Engineer: The target is the bacterial CRISPR system Cms protein Csm2: MRQQRGQQVTVNPDEVKQIVRNANYELLVRQAEVWGVELERQGLRMAQIRRVFGEVKRLTMRWEPIRLRMLRPKLAYIASRAGRGGQMLRDILTPGIDAVFDETSDDAEQQQRFKVLADFFEALLAYFYAAERQGGRGQ

The starting nanobody, numbered sequentially along its chain, is: QVQLVESGGGLVQPGRSLRLSCAASGYTISDYFVAWYRQAPGKQRELVASINSFGFTIYADSVKGRFTISRDNGKNTVYLQMNSLKPEDTAVYYCNVISDDYWGQGTQVTVSS

Structure prediction before any mutation:
């Protein structure tokens, strides 16, 4: 009798869209734990993710929708250089960015959806850090 | 240069409370995503709680309803209020500013009879 294989962690873009469009914070935290740990396991490094986080943080301080749209090609570039972890990051965030703009042209609604996406990315990072090898203090 | 100093740990009996502090210098902590992690010997590090610049918080399931993360921007400090402590909360607790690779030195919390 063959032993059943363990489940692979995959990104379901419909779940990402549900999180962002519906402000589904229960699903947000659950998936951030699963995918944040998997990003680390897939070899994503902090230096690779830091550039993306810097852009997201800038947008939380000043909402500029064109700058969020321009993050899509930056994610594609990072994915081409960062192996499986970078591809997974793109596969999470690209549908998240698309969900900000999907089926709405109202700027206030888009901004509110972006806030959910930013919360999701920060949750991903929190769980990624929990899984990462312990770093020392910078001193 | 950033410095993070954790404090407030100690030895307490089950059911008691502690408040941990994470004081920052070199940063304005309110602009950052800050988290408390814990690690017991031989165990993987675990996210305990986090708070972002919007006030969005995350808690581990094992601490929900017992622990509260908060921020005092006037003191440039993030707190972790830990109520109803249990032996399984025993660990070194660390705070971290998530976008950077800086960790505090940690503070030991021991919950034992």
């Amino acid at each position: 009798m063959r032993q059943q294989r363990g489940q692979q962690v995959t990104v379901n873009p419909d779940e990402v869209k549900q999180i962002v469009r519906n402000a589904n914070y229960e699903l947000l935290v659950r998936q951030a734990e699963v995918w944040g740990v998997e990003l680390e396991r897939q070899g994503l490094r902090m230096a690779q993710i830091r550039r993306v986080f810097g852009e997201v943080k800038r947008l939380t301080m000043r909402w500029e929708p064109i700058r969020l749209r321009m993050l899509r090609p930056k994610l594609a570039y990072i994915a081409s250089r960062a192996g499986r972890g970078g591809q997974m990051l793109r596969d999470i965030l690209t549908p998240g960015i698309d969900a900000v703009f999907d089926e709405t042209s109202d700027d206030a609604e888009q901004q509110q959806r972006f806030k959910v996406l930013a919360d999701f990315f920060e949750a991903l990072l929190a769980y990624f850090y929990a899984a990462e090898r312990q770093g020392g203090r910078g001193q | 240069q950033v410095q993070l100093v954790e404090s407030g740990g100690g030895l307490v009996q089950p059911g008691r409370s502690l408040r941990l502090s994470c004081a920052a210098s070199g940063y304005t902590i309110s602009d950052y995503f800050v988290a408390w992690y814990r690690q017991a010997p031989g165990k993987q590090r675990e996210l305990v709680a986090s708070i972002n610049s919007f006030g969005f918080t995350i808690y581990a399931d094992s601490v929900k309803g017992r622990f509260t993360i908060s921020r005092d921007n006037g003191k440039n400090t993030v707190y972790l209020q830990m109520n109803s402590l249990k032996p399984e909360d025993t660990a070194v607790y660390y705070c971290n500013v998530i976008s950077d690779d800086y960790w505090g030195q940690g503070t030991q919390v021991t919950v034992s009879s």

Analyst: All structures and binding changes here are computed predictions, not measurements.

Engineer: How would the binder replacements F56R and S99V change the interaction with the target?

Analyst: They are predicted to weaken it greatly, so the starting design remains the current lead. Its Phe56 rests against target Tyr25, Leu28 and Asp119, while its Ser99 touches target Phe53 and makes a backbone hydrogen bond to target Arg50. Arginine may suit the largely hydrophobic patch poorly, but this candidate cannot be placed reliably, leaving the cause uncertain.

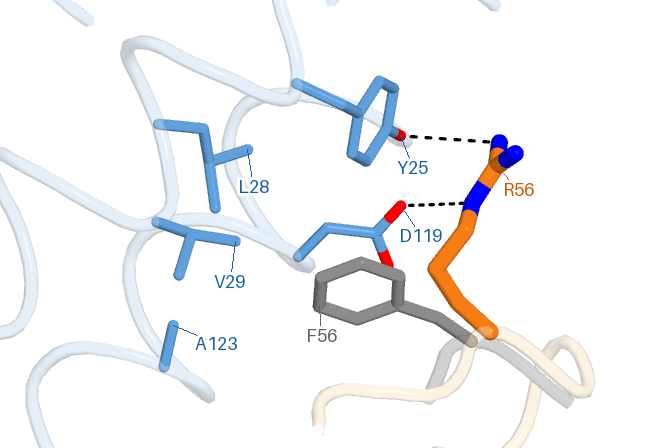
F56R near target Tyr25, Leu28 and Asp119, with the old side chain gray, the new one orange and target residues blue. Here and below, any dashes link polar atoms that lie close in one sampled model; the description keeps to bonds found in a majority of the models.

Engineer: Where does a candidate with F54R and I98V stand?

Analyst: Far ahead in predicted binding, and it becomes the current lead. Binder Phe54 lies against target Thr60 and Lys115. Arg54 keeps the lysine contact and adds a salt bridge to target Asp119, plausibly a better match for that acidic spot. The binder's smaller Val98 gives up target Ala126 but retains Leu125 and Tyr129, and its backbone bonds to that tyrosine in place of binder Asp100.

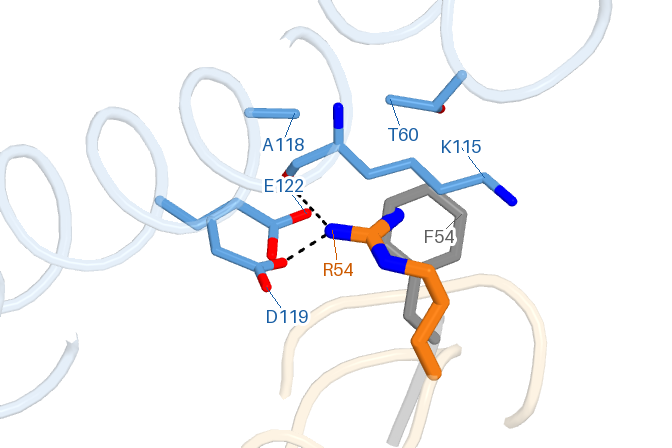
F54R beside target Thr60, Lys115 and Asp119.

Engineer: Does F33L with R54F bring a gain in affinity?

Analyst: No, predicted affinity falls sharply. Restoring binder Phe54 removes the salt bridge to target Asp119, and binder Leu33 touches target Glu122 without reaching Ala126 as the ring does. Either loss could contribute, and neither replacement is kept.

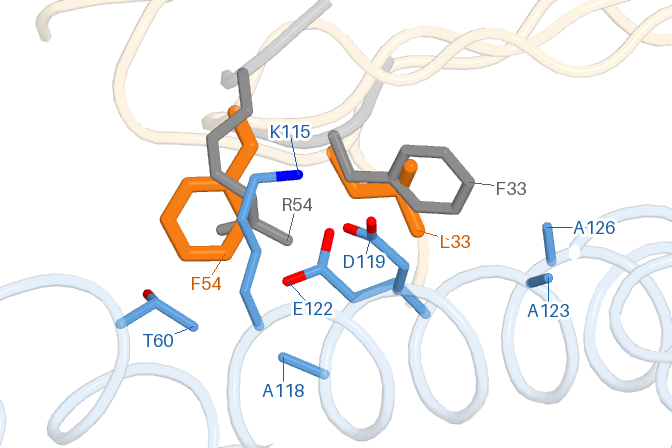
R54F and F33L with target Asp119, Glu122 and Ala126.

Engineer: Were the binder to carry Y32Q and N52R, how would it fare?

Analyst: Likely far worse than the current lead. Binder Gln32 loses the tyrosine's contact with target Lys57. Binder Arg52 turns asparagine's hydrogen bonds with target Asp119 and Glu122 into salt bridges. These look attractive, but the added bulk or the loss at position 32 may outweigh them.

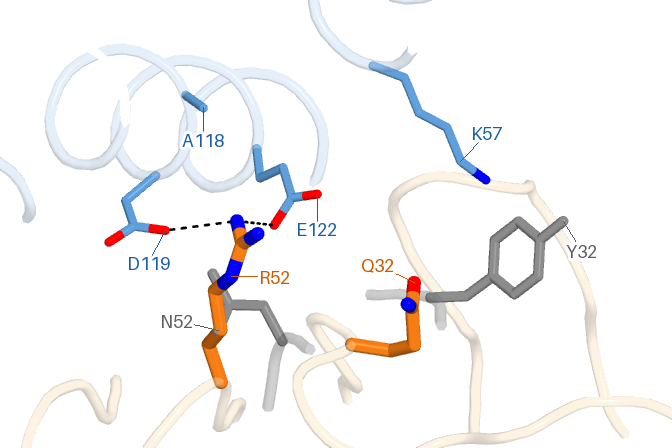
N52R and Y32Q near target Lys57, Asp119 and Glu122.

Engineer: Up, down or flat: where do S99E and D100G take binding?

Analyst: About flat in the prediction, so the current lead stays. Binder Glu99 keeps touching target Phe53 and gains a salt bridge to Lys57, while binder Gly100 gives up aspartate's bridge to that same lysine. The gain and loss may simply cancel.

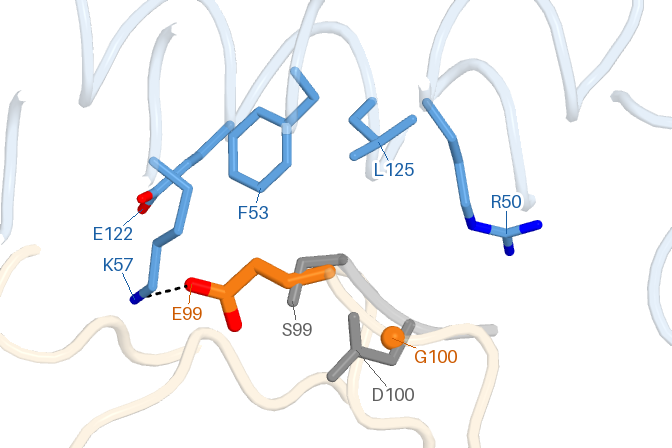
S99E and D100G beside target Phe53 and Lys57.

Engineer: Do F56G and D101Q hurt or help?

Analyst: They are predicted to hurt badly. Without a side chain, binder Gly56 abandons target Tyr25, Leu28, Val29 and Asp119. Binder Gln101 only grazes target Arg50, where aspartate sits closer. Losing the ring's hydrophobic cover is a plausible cause, though the two effects cannot be separated.

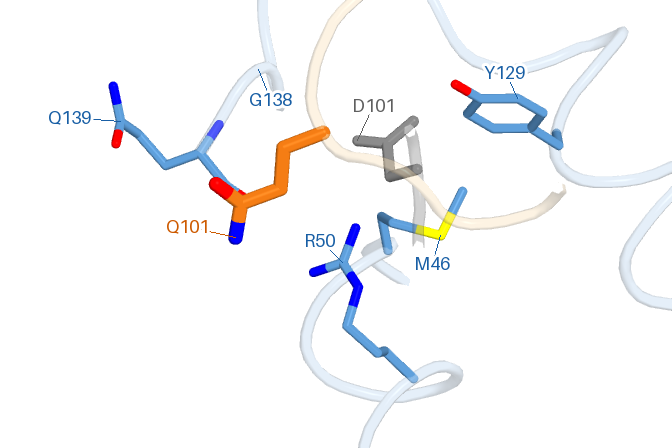
D101Q near target Met46, Arg50 and Tyr129.

Engineer: How would Y32E and F33L change the interaction?

Analyst: They are expected to strengthen it, and both join the current lead. Binder Glu32 replaces tyrosine's packing against target Lys57 with a salt bridge. The binder shifts, and its Leu33 reaches target Leu125 as well as Glu122 and Ala126. Binder Tyr37 moves its hydrogen bond from the backbone of target Ala126 to that of Ala130, and binder Gln44 bonds to the backbone of target Gln134. Since F33L also appears in a much poorer candidate, its value may depend on its companions.

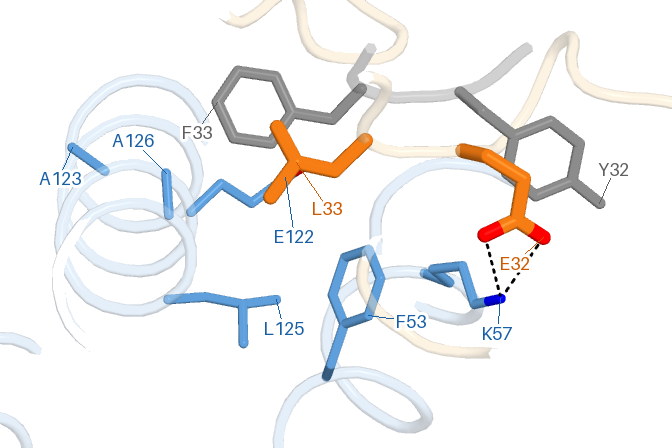
F33L and Y32E with target Lys57, Glu122, Leu125 and Ala126.

Engineer: Where do E32W and S53L leave the binder relative to the current lead?

Analyst: Behind it, by prediction. Binder Trp32 only brushes target Lys57, with no charge to pair with it. Binder Leu53 trades serine's faint contact with target Thr60 for faint ones with Lys57 and Glu122, apparently too little compensation.

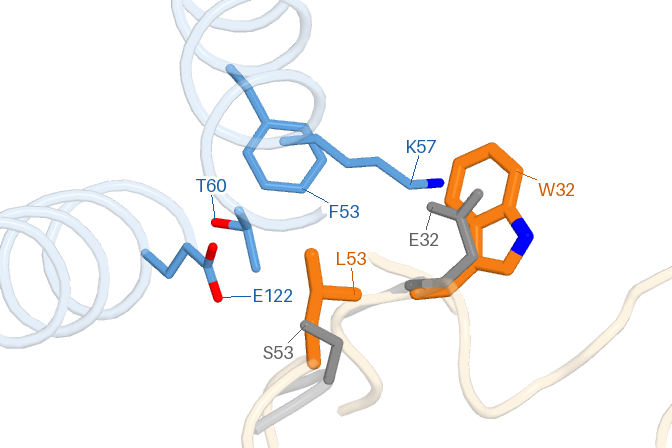
E32W and S53L near target Lys57, Thr60 and Glu122.

Engineer: Do E32H and N52Y raise affinity?

Analyst: No, modelled affinity drops steeply. Binder His32 has no stable contact, so its position no longer bridges to target Lys57. Binder Tyr52 exchanges the hydrogen bond to target Asp119 for one to the Ala123 backbone. The binder shifts, perhaps to accommodate that ring, and its Leu33 leaves target Leu125 and Ala126.

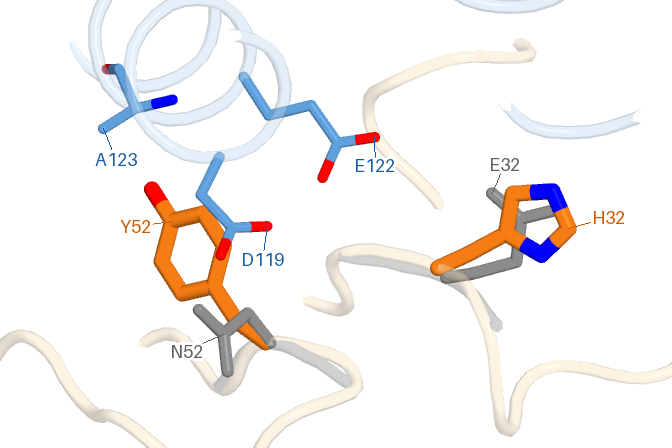
N52Y and E32H near target Asp119, Glu122 and Ala123, with the old binder laid onto the new pose.

Engineer: How would a candidate carrying S50M and R54Q fare?

Analyst: Likely worse than the current lead. Binder Gln54 still lies against target Lys115 but offers Asp119 a hydrogen bond instead of a salt bridge, suggesting that charge matters here. Binder Met50, though longer than serine, merely skims target Glu122, Ala123 and Ala126.

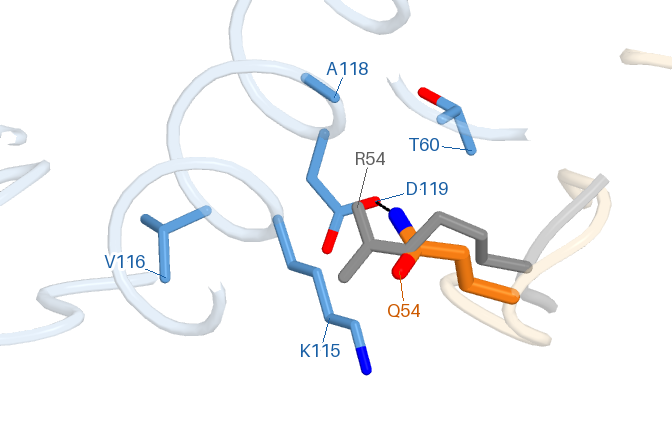
R54Q beside target Lys115 and Asp119.

Engineer: Is binding up, down or flat with L33M and S99Q?

Analyst: Down, in the prediction. Binder Met33 meets the same target residues as leucine. Binder Gln99 keeps target Phe53 but loses the backbone hydrogen bond to Arg50, and binder Asn96 lets go of target Tyr129. Those losses may explain the decline.

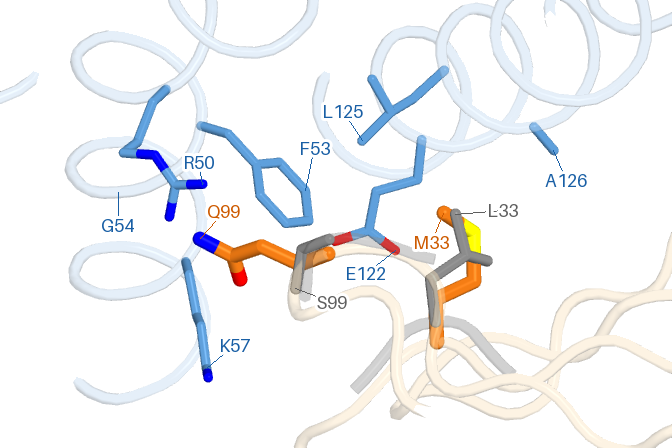
L33M and S99Q with target Arg50, Phe53 and Leu125.

Engineer: Does pairing L33M with R54T hurt or help?

Analyst: It is expected to hurt greatly. Binder Met33 again preserves its contacts, but the short, neutral Thr54 hardly reaches target Asp119 and leaves Lys115. With L33M shared by the previous candidate, the deeper fall points toward the loss of arginine.

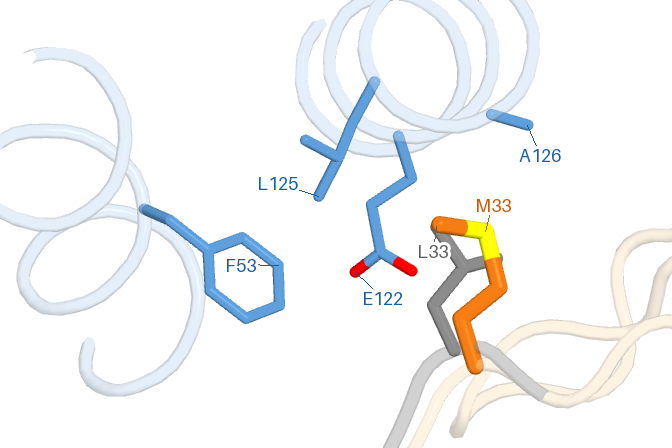
L33M beside target Glu122, Leu125 and Ala126.

Engineer: What would R54F and V98F do to the interaction?

Analyst: They would weaken it severely, according to the prediction. Binder Phe54 meets target Thr60, Lys115 and Ala118 but cannot form a salt bridge with Asp119. Binder Phe98 adds target Met46 and Phe53 and a backbone bond to Arg50, while binder Tyr37 and Asn96 lose interactions with target Tyr129. The extra packing apparently cannot repay those losses.

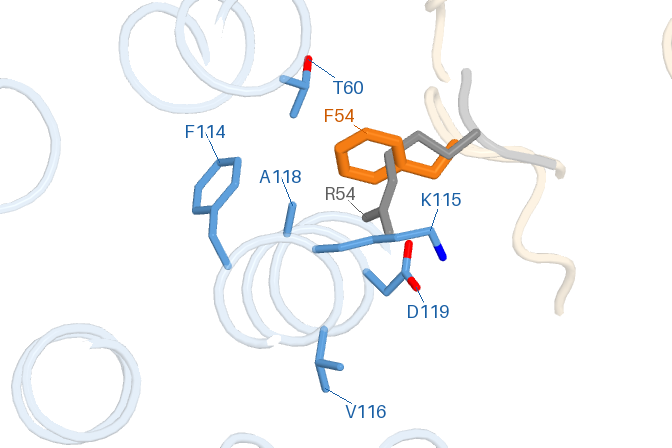
R54F near target Thr60, Lys115, Ala118 and Asp119.

Engineer: Where does the candidate with E32Y and L33Y stand?

Analyst: Behind the current lead in predicted binding. Binder Tyr32 touches target Lys57 without a salt bridge, and binder Tyr33 misses target Leu125. The binder shifts and its framework regains several starting contacts, suggesting that two aromatic residues here favor the earlier placement.

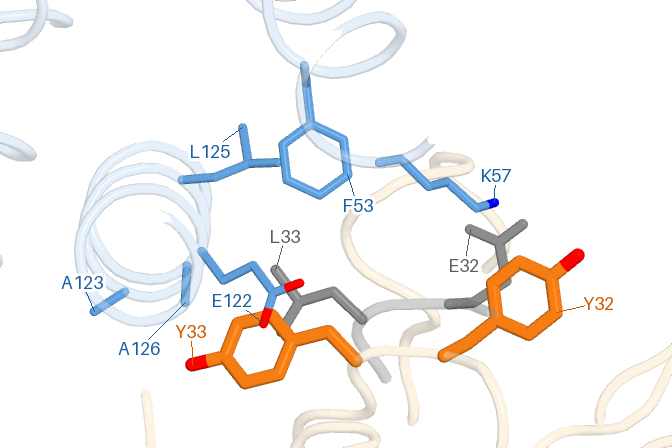
L33Y and E32Y with target Lys57, Leu125 and Ala126.

Engineer: Is there an affinity gain from I58Q and N96F?

Analyst: No, computed affinity decreases. Binder Gln58 still meets target Ala123 and Tyr127, though a polar amide may suit them less than isoleucine does. Binder Phe96 stays against target Tyr129 but cannot supply asparagine's hydrogen bond.

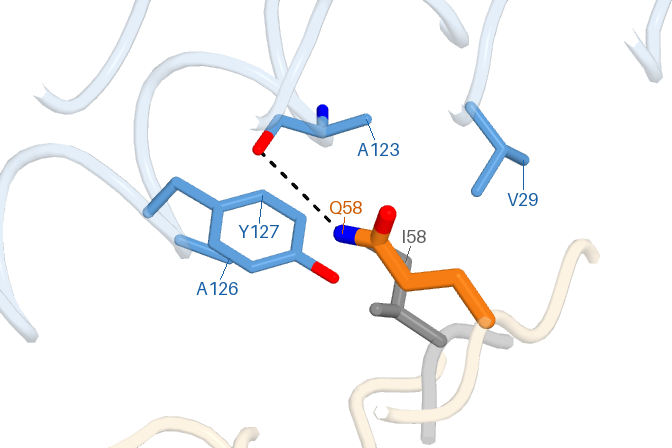
I58Q beside target Ala123 and Tyr127.

Engineer: Were the binder to carry I58F and S99D, how would it do?

Analyst: Likely far worse than the current lead. Binder Phe58 adds target Val29 and Ala126, and binder Asp99 trades the backbone bond to target Arg50 for a salt bridge with Lys57. However, binder Leu33 loses target Leu125 and Ala126. The larger ring may disturb the fit, and that lysine already has a partner in the current lead.

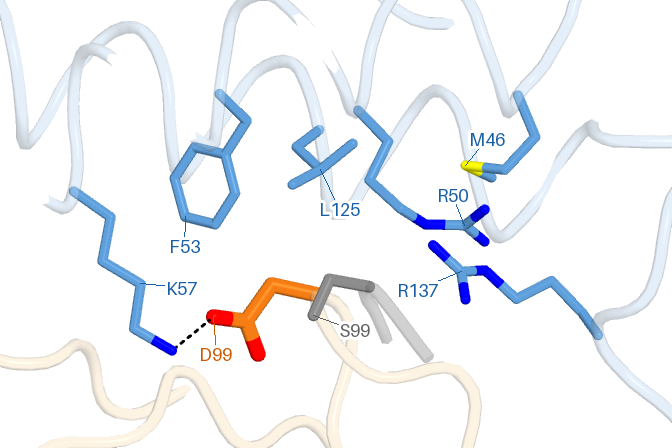
S99D near target Arg50, Phe53 and Lys57.

Engineer: Which design is best overall?

Analyst: The one carrying Y32E, F33L, F54R and I98V, with a confidently modelled interface and far better predicted binding than the start: QVQLVESGGGLVQPGRSLRLSCAASGYTISDELVAWYRQAPGKQRELVASINSRGFTIYADSVKGRFTISRDNGKNTVYLQMNSLKPEDTAVYYCNVVSDDYWGQGTQVTVSS

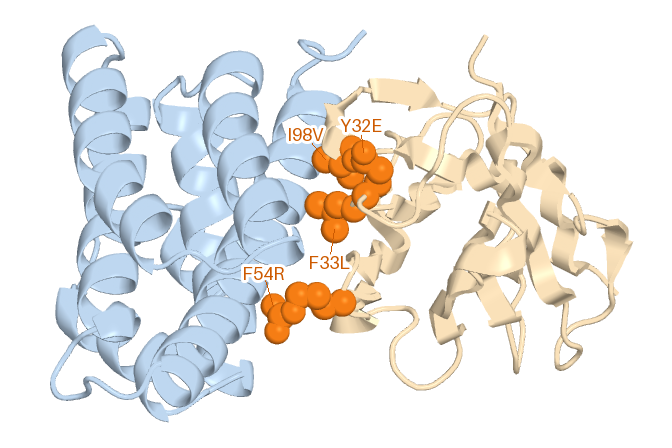
The final complex, with the target pale blue, the binder pale orange and the side chains changed from the start as orange spheres.

Engineer: What does this target want from a binder?

Analyst: The predictions favor an acid at binder position 32 for target Lys57 and arginine at binder position 54 for target Asp119. They also favor moderately sized hydrophobic side chains, with binder Leu33 and Val98 around target Leu125 and binder Ile58 against target Ala123 and Tyr127. The ring of binder Phe56 covers target Tyr25, Leu28 and Val29.

Small polar residues complete the fit: binder Asn52, Asn96 and the Ser99 backbone hydrogen-bond to target Asp119, Tyr129 and Arg50, respectively. The binder's framework contributes too, with Tyr37, Gln44, Leu47 and Trp103 lying along the target from Tyr127 to Gln134.

Because the replacements come in pairs, individual preferences remain inferences. Still, the predictions argue against neutralizing binder position 32 or 54, removing the ring at 56, or adding bulk at 52, 58 or 98 merely to gain contacts.